The target was ribonuclease E inhibitor RraB from Bacillaceae.

Target sequence: MFFKKRKFPRDEDGDVLHALDKYGCDFSVEQTVEFVIDVPNEISGIQVLEVLKTEGYRCELDHDEEEEMWTVYCFNDMMLTYEGIVEIQNKLRDLVHPLDGEIDGWGVGLEE

Starting antibody Fv, numbered sequentially along each chain: VH: QITLKESGPTLVKPTQTLTLTCTFSGFSLSESNVHASWIRQPPGKALEWLASILSSNQKLYNPSLKSRLTVTKDTSKNQVVLTMTNMDPVDTATYYCAREDDGNFLYWGQGTLVTVSS VL: DIQMTQSPSSLSTSVGDRVTITCRASQDIDDELAWYQQKPGKAPKLLIYDADTLESGVASRFSGSGSGTDFTFTISSLQPEDVATYFCQQNERFPYTFGQGTKLEIK

Co-folded model of the target and the binder:
Amino acid sequence: MFFKKRKFPRDEDGDVLHALDKYGCDFSVEQTVEFVIDVPNEISGIQVLEVLKTEGYRCELDHDEEEEMWTVYCFNDMMLTYEGIVEIQNKLRDLVHPLDGEIDGWGVGLEE
Amino acid sequence: QITLKESGPTLVKPTQTLTLTCTFSGFSLSESNVHASWIRQPPGKALEWLASILSSNQKLYNPSLKSRLTVTKDTSKNQVVLTMTNMDPVDTATYYCAREDDGNFLYWGQGTLVTVSS
Amino acid sequence: DIQMTQSPSSLSTSVGDRVTITCRASQDIDDELAWYQQKPGKAPKLLIYDADTLESGVASRFSGSGSGTDFTFTISSLQPEDVATYFCQQNERFPYTFGQGTKLEIK
């Protein structure tokens, strides 16, 4: 049987990578990956921001006043691999969970 | 029972920005593998996919309209929002939100007709 | 973008007749094709995905076949409630694209 469908696991991270592949994203170069971290309030957000900055990540704290939500965006330049995405999310989760941060997902800003 | 419902203005003037909200009921946008899409249908014409927002917050846009579209998700309100700038009479269409599963659209909203007219 | 071309654009036939609608993709989409039914004033309803897989709860008189660029949708015995417009849609690559539709009427 000719194999030409799915090269990523059928889970949440694999689904995103599969969609990026269908979109024509270039997997041969590094992409800027944006990781989304939900925090319950500004204090937790500032603490998460400081911890991630100390670890060398570029991060931004955002407040959506309409939704009354606080979000930390963490950016990492990396090759898009399933293992790399899982590894980074696990690392971020360990760093932010003690501060009431939760990983909500990730994405790539697509040029064009 | 799973339902989607579009809300927003039904009449806009040329050059204005359209904002449409899709409210999901019967499941949560915070669940894994819940993806949302916006699709429009001009009167008597084919459906056109506009944008998707994946459960991970990955956003995908139709390249022909990318500069005009923004899609966002608010999991606390169980809503997805589409913003389309610089509306033109050719953008008159019924706008649908849909739940996407790997490019298959099993659940659709009822649609809302948006007319763009002076 | 992958263009989807349906044939015929409209069809008028009798209850009990076999209905066949074709869909052609401008490039190879493997089996990444769905068929939808849309009644006037309503949203589309997914009938078939992956070219030949019937969605749960859809009547067994509907079927699909094909791979690559040429696909066929069939109603084995037309019923009065099948009056609608039928669309194909590819999901092999973004942007997702739809056929222009086939309007089916009963004569």

All structures and outcomes described here are computed predictions, and none was measured in a laboratory.

The heavy-chain D102M mutant scored level with the starting design, which was retained. In CDR-H3, Asp102 had formed a salt bridge with target Lys22, whereas the uncharged methionine rested against target Asp15. Hydrogen bonds from the light-chain Phe94 backbone and light-chain Tyr96 to target Lys22 also disappeared. These polar contacts were apparently dispensable, or the new packing offset their loss.

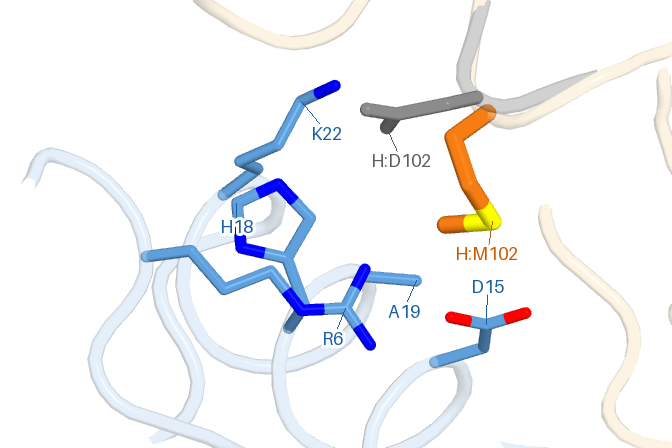
Heavy-chain D102M, with the old side chain in gray, the new one in orange, and target Arg6, Asp15, His18, Ala19 and Lys22 in blue. In every panel, a dashed line is a polar contact in that particular model; a bond that most other predictions lack is treated as absent in the text.

Heavy-chain F105L was predicted to be neutral and was not kept. Neither phenylalanine nor the smaller leucine made a persistent contact with the target from this CDR-H3 position. Elsewhere, heavy-chain Ser32 came against target Glu12 and light-chain Tyr96 lost its hydrogen bond to target Lys22, with no evident net effect.

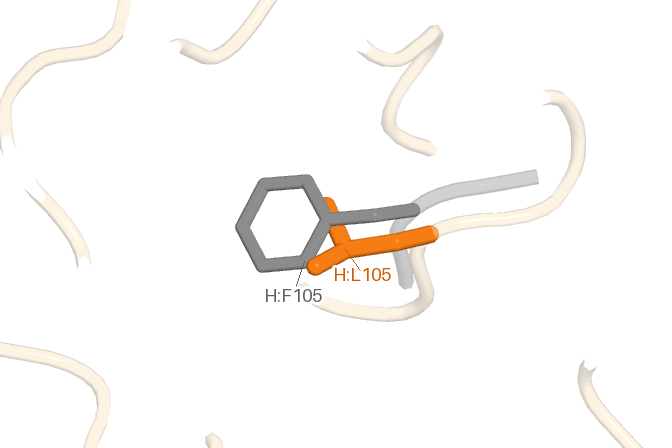
Heavy-chain F105L, with no target residue near enough to be shown.

The heavy-chain S56T mutant scored above the starting design and became the best design so far. Ser56, in CDR-H2, had bonded to the main chain of target Trp106 through both its backbone and its side chain. Threonine preserved these hydrogen bonds and added packing against target Glu12, Val16, Gly105 and Trp106, while heavy-chain Ser32 and Ser55 gained packing with target Glu12. Threonine keeps the hydroxyl of serine and adds a methyl group, which probably filled space between the target's helix and strand without disturbing the polar pairing.

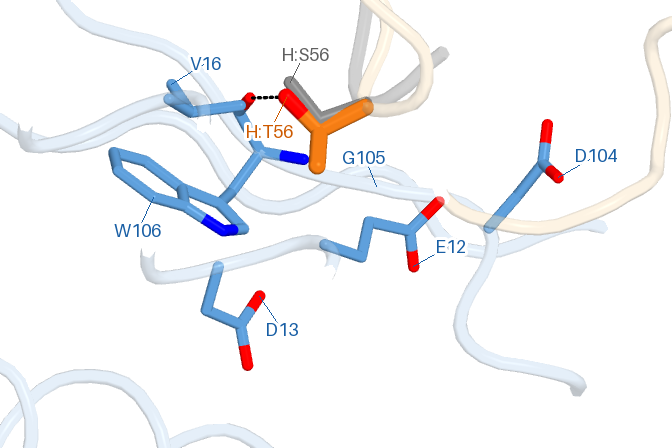
Heavy-chain S56T among target Glu12, Asp13, Val16, Asp104, Gly105 and Trp106.

Added to that design, heavy-chain N33R was predicted to be beneficial and was carried forward with S56T. Asn33, in CDR-H1, had lain against target Asp11, hydrogen-bonding to its backbone and to target Asp15. Arginine instead formed a salt bridge with Asp15, bonded to the backbone of target Arg10 and extended along Arg10, Asp11 and Glu12. A long, positively charged side chain plausibly suited this largely acidic stretch, enough to outweigh its proximity to the positive target Arg6 and the loss of packing by heavy-chain Ser32.

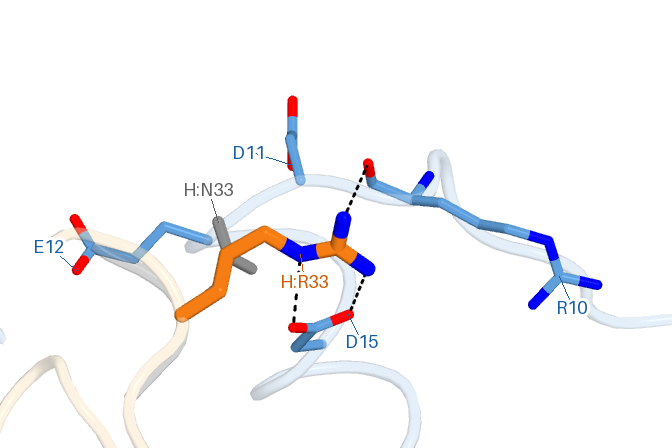
Heavy-chain N33R beside target Arg10, Asp11, Glu12 and Asp15.

Light-chain D30Q scored on a par with the best design so far and was set aside. The CDR-L1 aspartate had only grazed target Phe3, and glutamine made similarly slight contact with target Lys4. Removing the negative charge seemed to matter little at this edge of the interface.

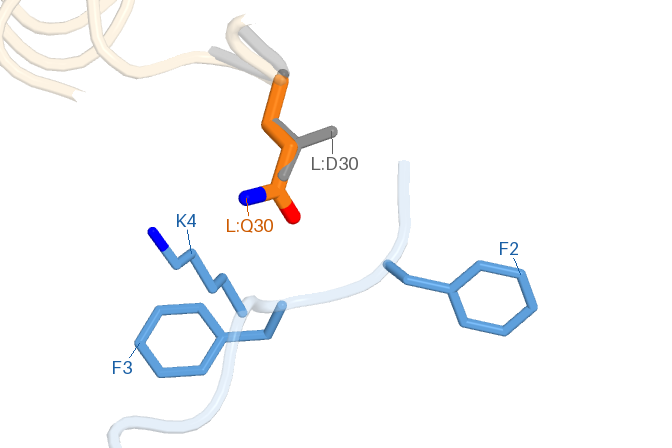
Light-chain D30Q near target Phe2, Phe3 and Lys4.

The prediction for heavy-chain D102E was neutral, so aspartate stayed. Asp102 had a hydrogen bond to target His18 and a salt bridge with target Lys22. Glutamate, longer by a methylene group, paired with target Arg6 and Arg10 instead. The acid appeared to have exchanged one set of partners for another of similar value.

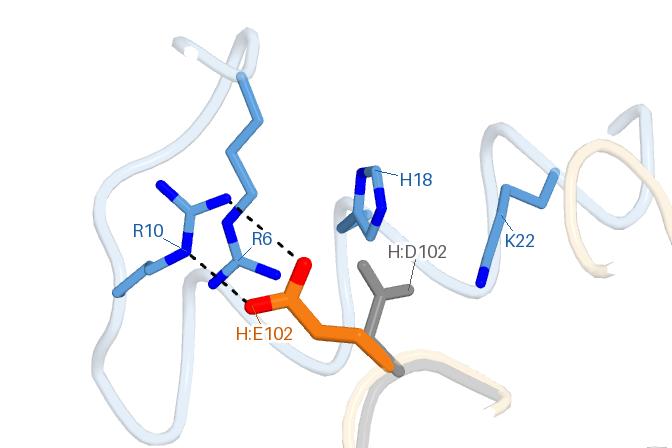
Heavy-chain D102E with target Arg6, Arg10, His18 and Lys22.

Heavy-chain Q58Y scored far below the best design so far and was rejected. Gln58, in CDR-H2, had nestled against target Val16, Leu20 and Gly107 and hydrogen-bonded to the backbone of target Val108. Tyrosine kept all of these contacts, so they did not explain the drop. Nearby, heavy-chain Ser55 lost its hydrogen bond and packing with target Glu12, and heavy-chain Arg33 lost its packing on Glu12 and approached the like charge of target Arg10. The bulky ring may have shifted the neighboring loops, a cost not recovered by new contacts from heavy-chain Ser32 to target Glu12 and heavy-chain Leu60 to target Ala19.

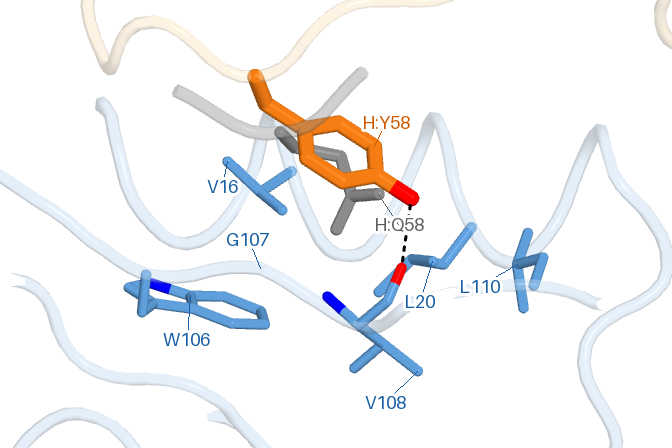
Heavy-chain Q58Y among target Val16, Leu20, Trp106, Gly107, Val108 and Leu110.

The heavy-chain K59V change was predicted to be neutral and was not adopted. Both lysine and valine merely brushed target Leu110, suggesting that this CDR-H2 side chain contributed little. A new hydrogen bond from heavy-chain Asn57 to the backbone of target Asp104 brought no clear advantage.

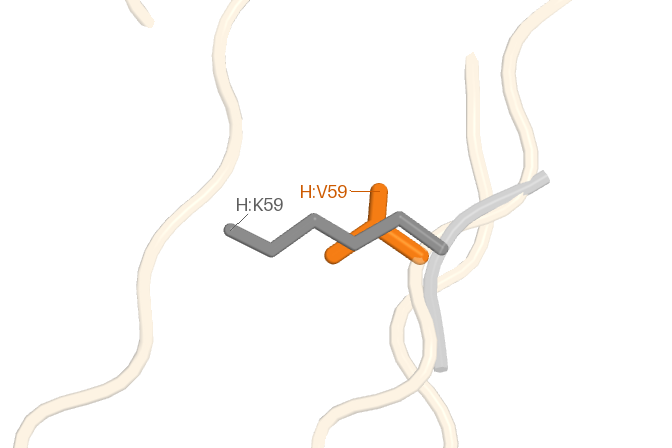
Heavy-chain K59V, with no target residue within drawing distance.

Heavy-chain Q58I was predicted to be strongly deleterious, and glutamine was retained. Isoleucine touched target Val16, Trp106 and Gly107 but lacked glutamine's contact with target Leu20 and its hydrogen bond to the Val108 backbone. Heavy-chain Thr56 also lost its backbone pairing with target Trp106, and heavy-chain Ser55 its packing on target Glu12. A shorter, branched, nonpolar residue probably seated CDR-H2 poorly against the target strand. New salt bridges from heavy-chain Asp102 to target Arg6 and Arg10 did not compensate, nor did a bond from heavy-chain Ser32 to target Glu12.

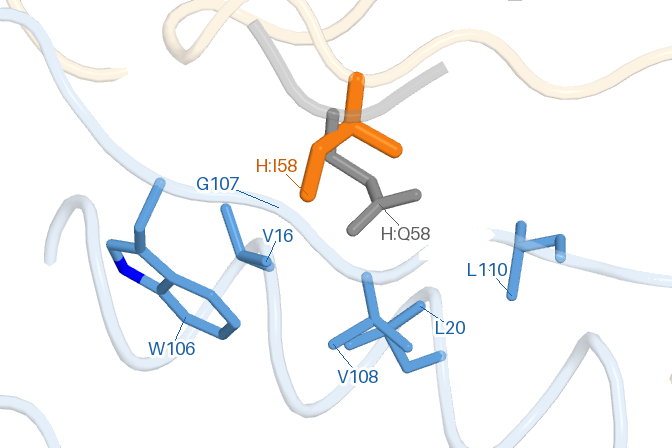
Heavy-chain Q58I with target Val16, Leu20, Trp106, Gly107, Val108 and Leu110.

The heavy-chain Q58M mutant scored below the best design so far and was discarded. Methionine lay against target Val16, Gly107, Val108 and Leu110, giving up the Leu20 contact and the hydrogen bond to Val108, while heavy-chain Asp102 gained a salt bridge with target Arg10. Its flexible, unbranched shape resembles that of glutamine, which may explain why it cost less than tyrosine or isoleucine. Together, these mutants suggested that the site favored both a slender side chain and a polar tip.

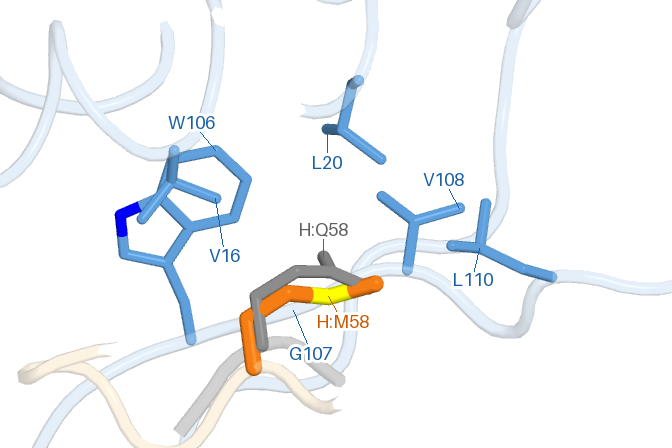
Heavy-chain Q58M beside target Val16, Leu20, Trp106, Gly107, Val108 and Leu110.

With heavy-chain S32R, the design scored about the same, and serine was kept. The CDR-H1 serine had made only glancing contact with target Glu12. Arginine lay more fully against that residue but formed no salt bridge, so placing a positive charge near an acid was evidently not sufficient in itself.

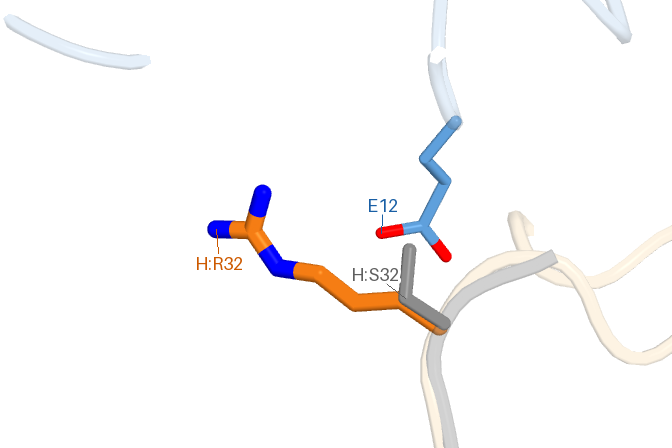
Heavy-chain S32R next to target Glu12.

Light-chain E92D, in CDR-L3, was predicted to be neutral and was not carried forward. Glutamate had scarcely reached target Lys22, whereas the shorter aspartate formed a salt bridge with target Lys4. An ion pair so near the target's N terminus may be exposed and mobile, which would limit its value.

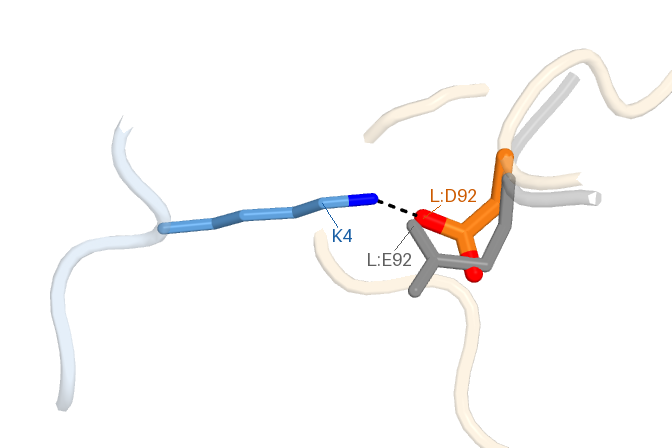
Light-chain E92D next to target Lys4.

Heavy-chain Y61K scored level with the best design so far, which remained unchanged. Tyrosine and lysine each hydrogen-bonded to target Tyr23 through the backbone of this CDR-H2 position. Because that bond did not use the antibody side chain, it could plausibly survive the exchange of an aromatic ring for a charged chain.

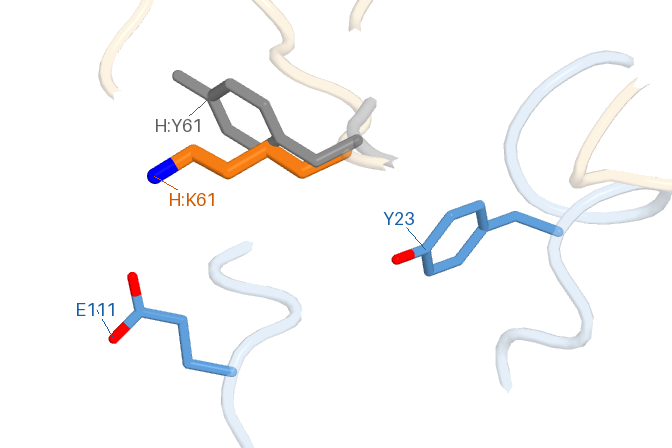
Heavy-chain Y61K with target Tyr23 and Glu111.

The heavy-chain R33G change was predicted to be deleterious, so arginine stayed. Glycine made only faint contact with target Glu12. Gone were the salt bridge with target Asp15, the hydrogen bond to the target Arg10 backbone and the packing along Arg10 to Glu12. Any relief of repulsion from target Arg6 seemed too small to offset these losses, consistent with the earlier advantage of arginine over asparagine.

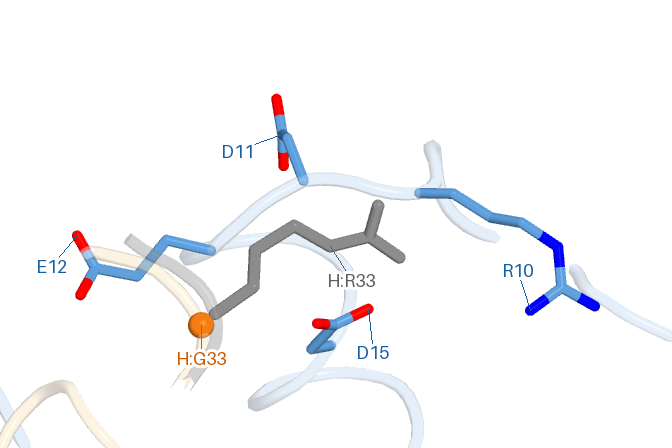
Heavy-chain R33G beside target Arg10, Asp11, Glu12 and Asp15.

Light-chain E92L scored neither above nor below the best design so far and was left out. Leucine, like glutamate, only skimmed target Lys22. Replacing the acid with a hydrophobic group neither removed a substantial contact nor created one.

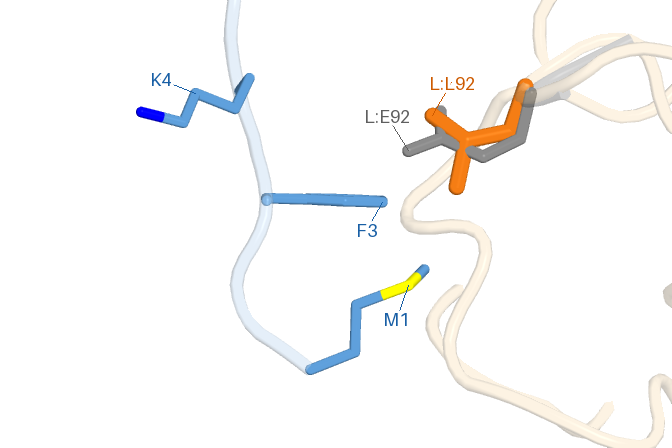
Light-chain E92L near target Met1, Phe3 and Lys4.

For light-chain E92Y the predicted effect was neutral, and glutamate remained. Despite its large ring and hydroxyl group, tyrosine had the same marginal contact with target Lys22, suggesting that there was no pocket within reach for it to fill.

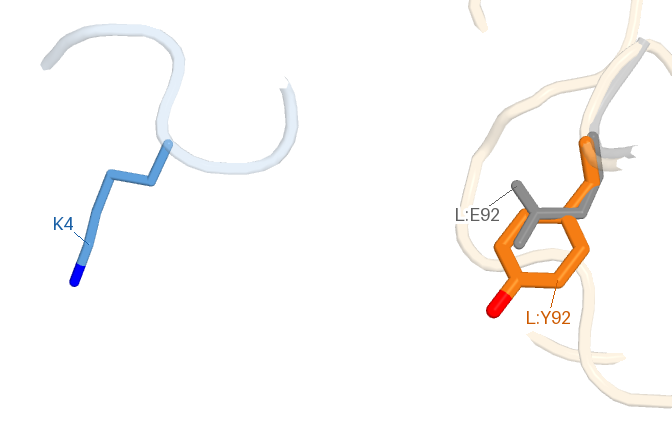
Light-chain E92Y with target Lys4.

The light-chain Y96F mutant scored about even with the best design so far and was not kept. Tyr96, in CDR-L3, had leaned against target Lys22 and hydrogen-bonded to it. Phenylalanine, lacking the hydroxyl, held no lasting contact with the target. Light-chain Glu32, however, gained a salt bridge with the same lysine, which may have made up the difference.

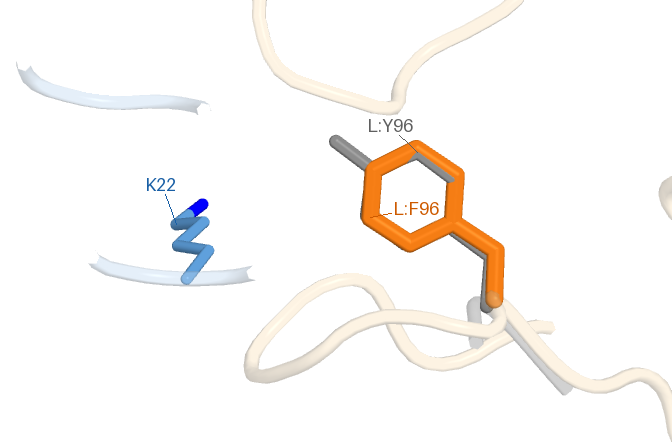
Light-chain Y96F next to target Lys22.

Light-chain E92R was predicted to be neutral and was not adopted. Arginine stayed at the fringe of target Lys22, as glutamate had. Tolerance of a charge reversal, alongside the aspartate, leucine and tyrosine results, implied that the modelled interface depended little on this side chain.

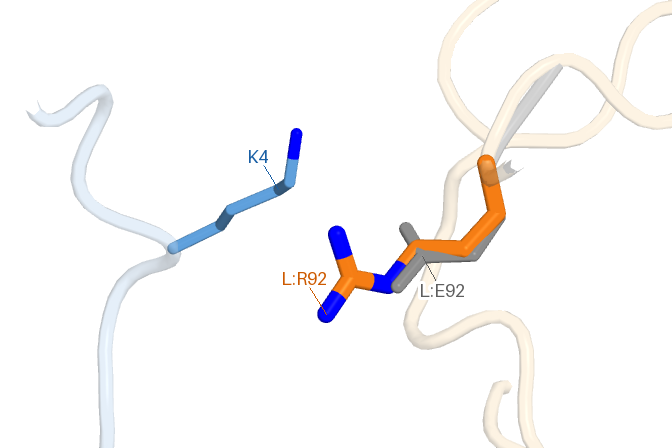
Light-chain E92R near target Lys4.

The best design overall carried heavy-chain S56T and N33R. It scored far above the starting design, and its interface was predicted with confidence.

Final sequence: VH: QITLKESGPTLVKPTQTLTLTCTFSGFSLSESRVHASWIRQPPGKALEWLASILSTNQKLYNPSLKSRLTVTKDTSKNQVVLTMTNMDPVDTATYYCAREDDGNFLYWGQGTLVTVSS VL: DIQMTQSPSSLSTSVGDRVTITCRASQDIDDELAWYQQKPGKAPKLLIYDADTLESGVASRFSGSGSGTDFTFTISSLQPEDVATYFCQQNERFPYTFGQGTKLEIK

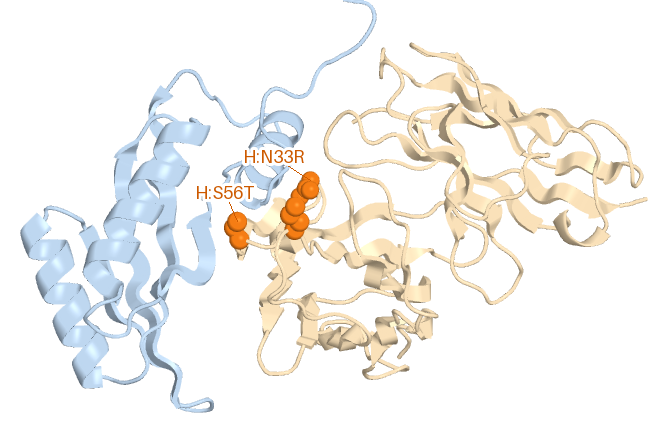
The whole final complex, with the target in pale blue, the antibody in pale orange and the side chains that differ from the start as orange spheres.

The predictions favored an interface carried chiefly by heavy-chain positions 33, 56 and 58. At position 33 they preferred arginine, long enough to lie along target Arg10 to Glu12 and charged to pair with target Asp15. At position 56 they preferred threonine, which kept the hydrogen bonds to the target Trp106 backbone while adding packing against helix and strand. At position 58 they preferred glutamine, which fitted against target Val16, Leu20 and Gly107 and bonded to the Val108 backbone. The choices to avoid were glycine at position 33 and, at position 58, tyrosine, isoleucine and to a lesser degree methionine.

Around target Lys22 and Tyr23 the predictions were more permissive. Heavy-chain Leu60 and light-chain Phe94 supplied packing there but were not varied, while heavy-chain Asp102 and light-chain Tyr96 could each be replaced without evident cost, possibly because other contacts formed. The changes tried at heavy-chain positions 32, 59, 61 and 105 and light-chain positions 30 and 92 were also neutral. Overall, the predictions favored side chains that combined a close fit with hydrogen bonds to the target backbone, and gave little reward for extra charge or bulk at the rim.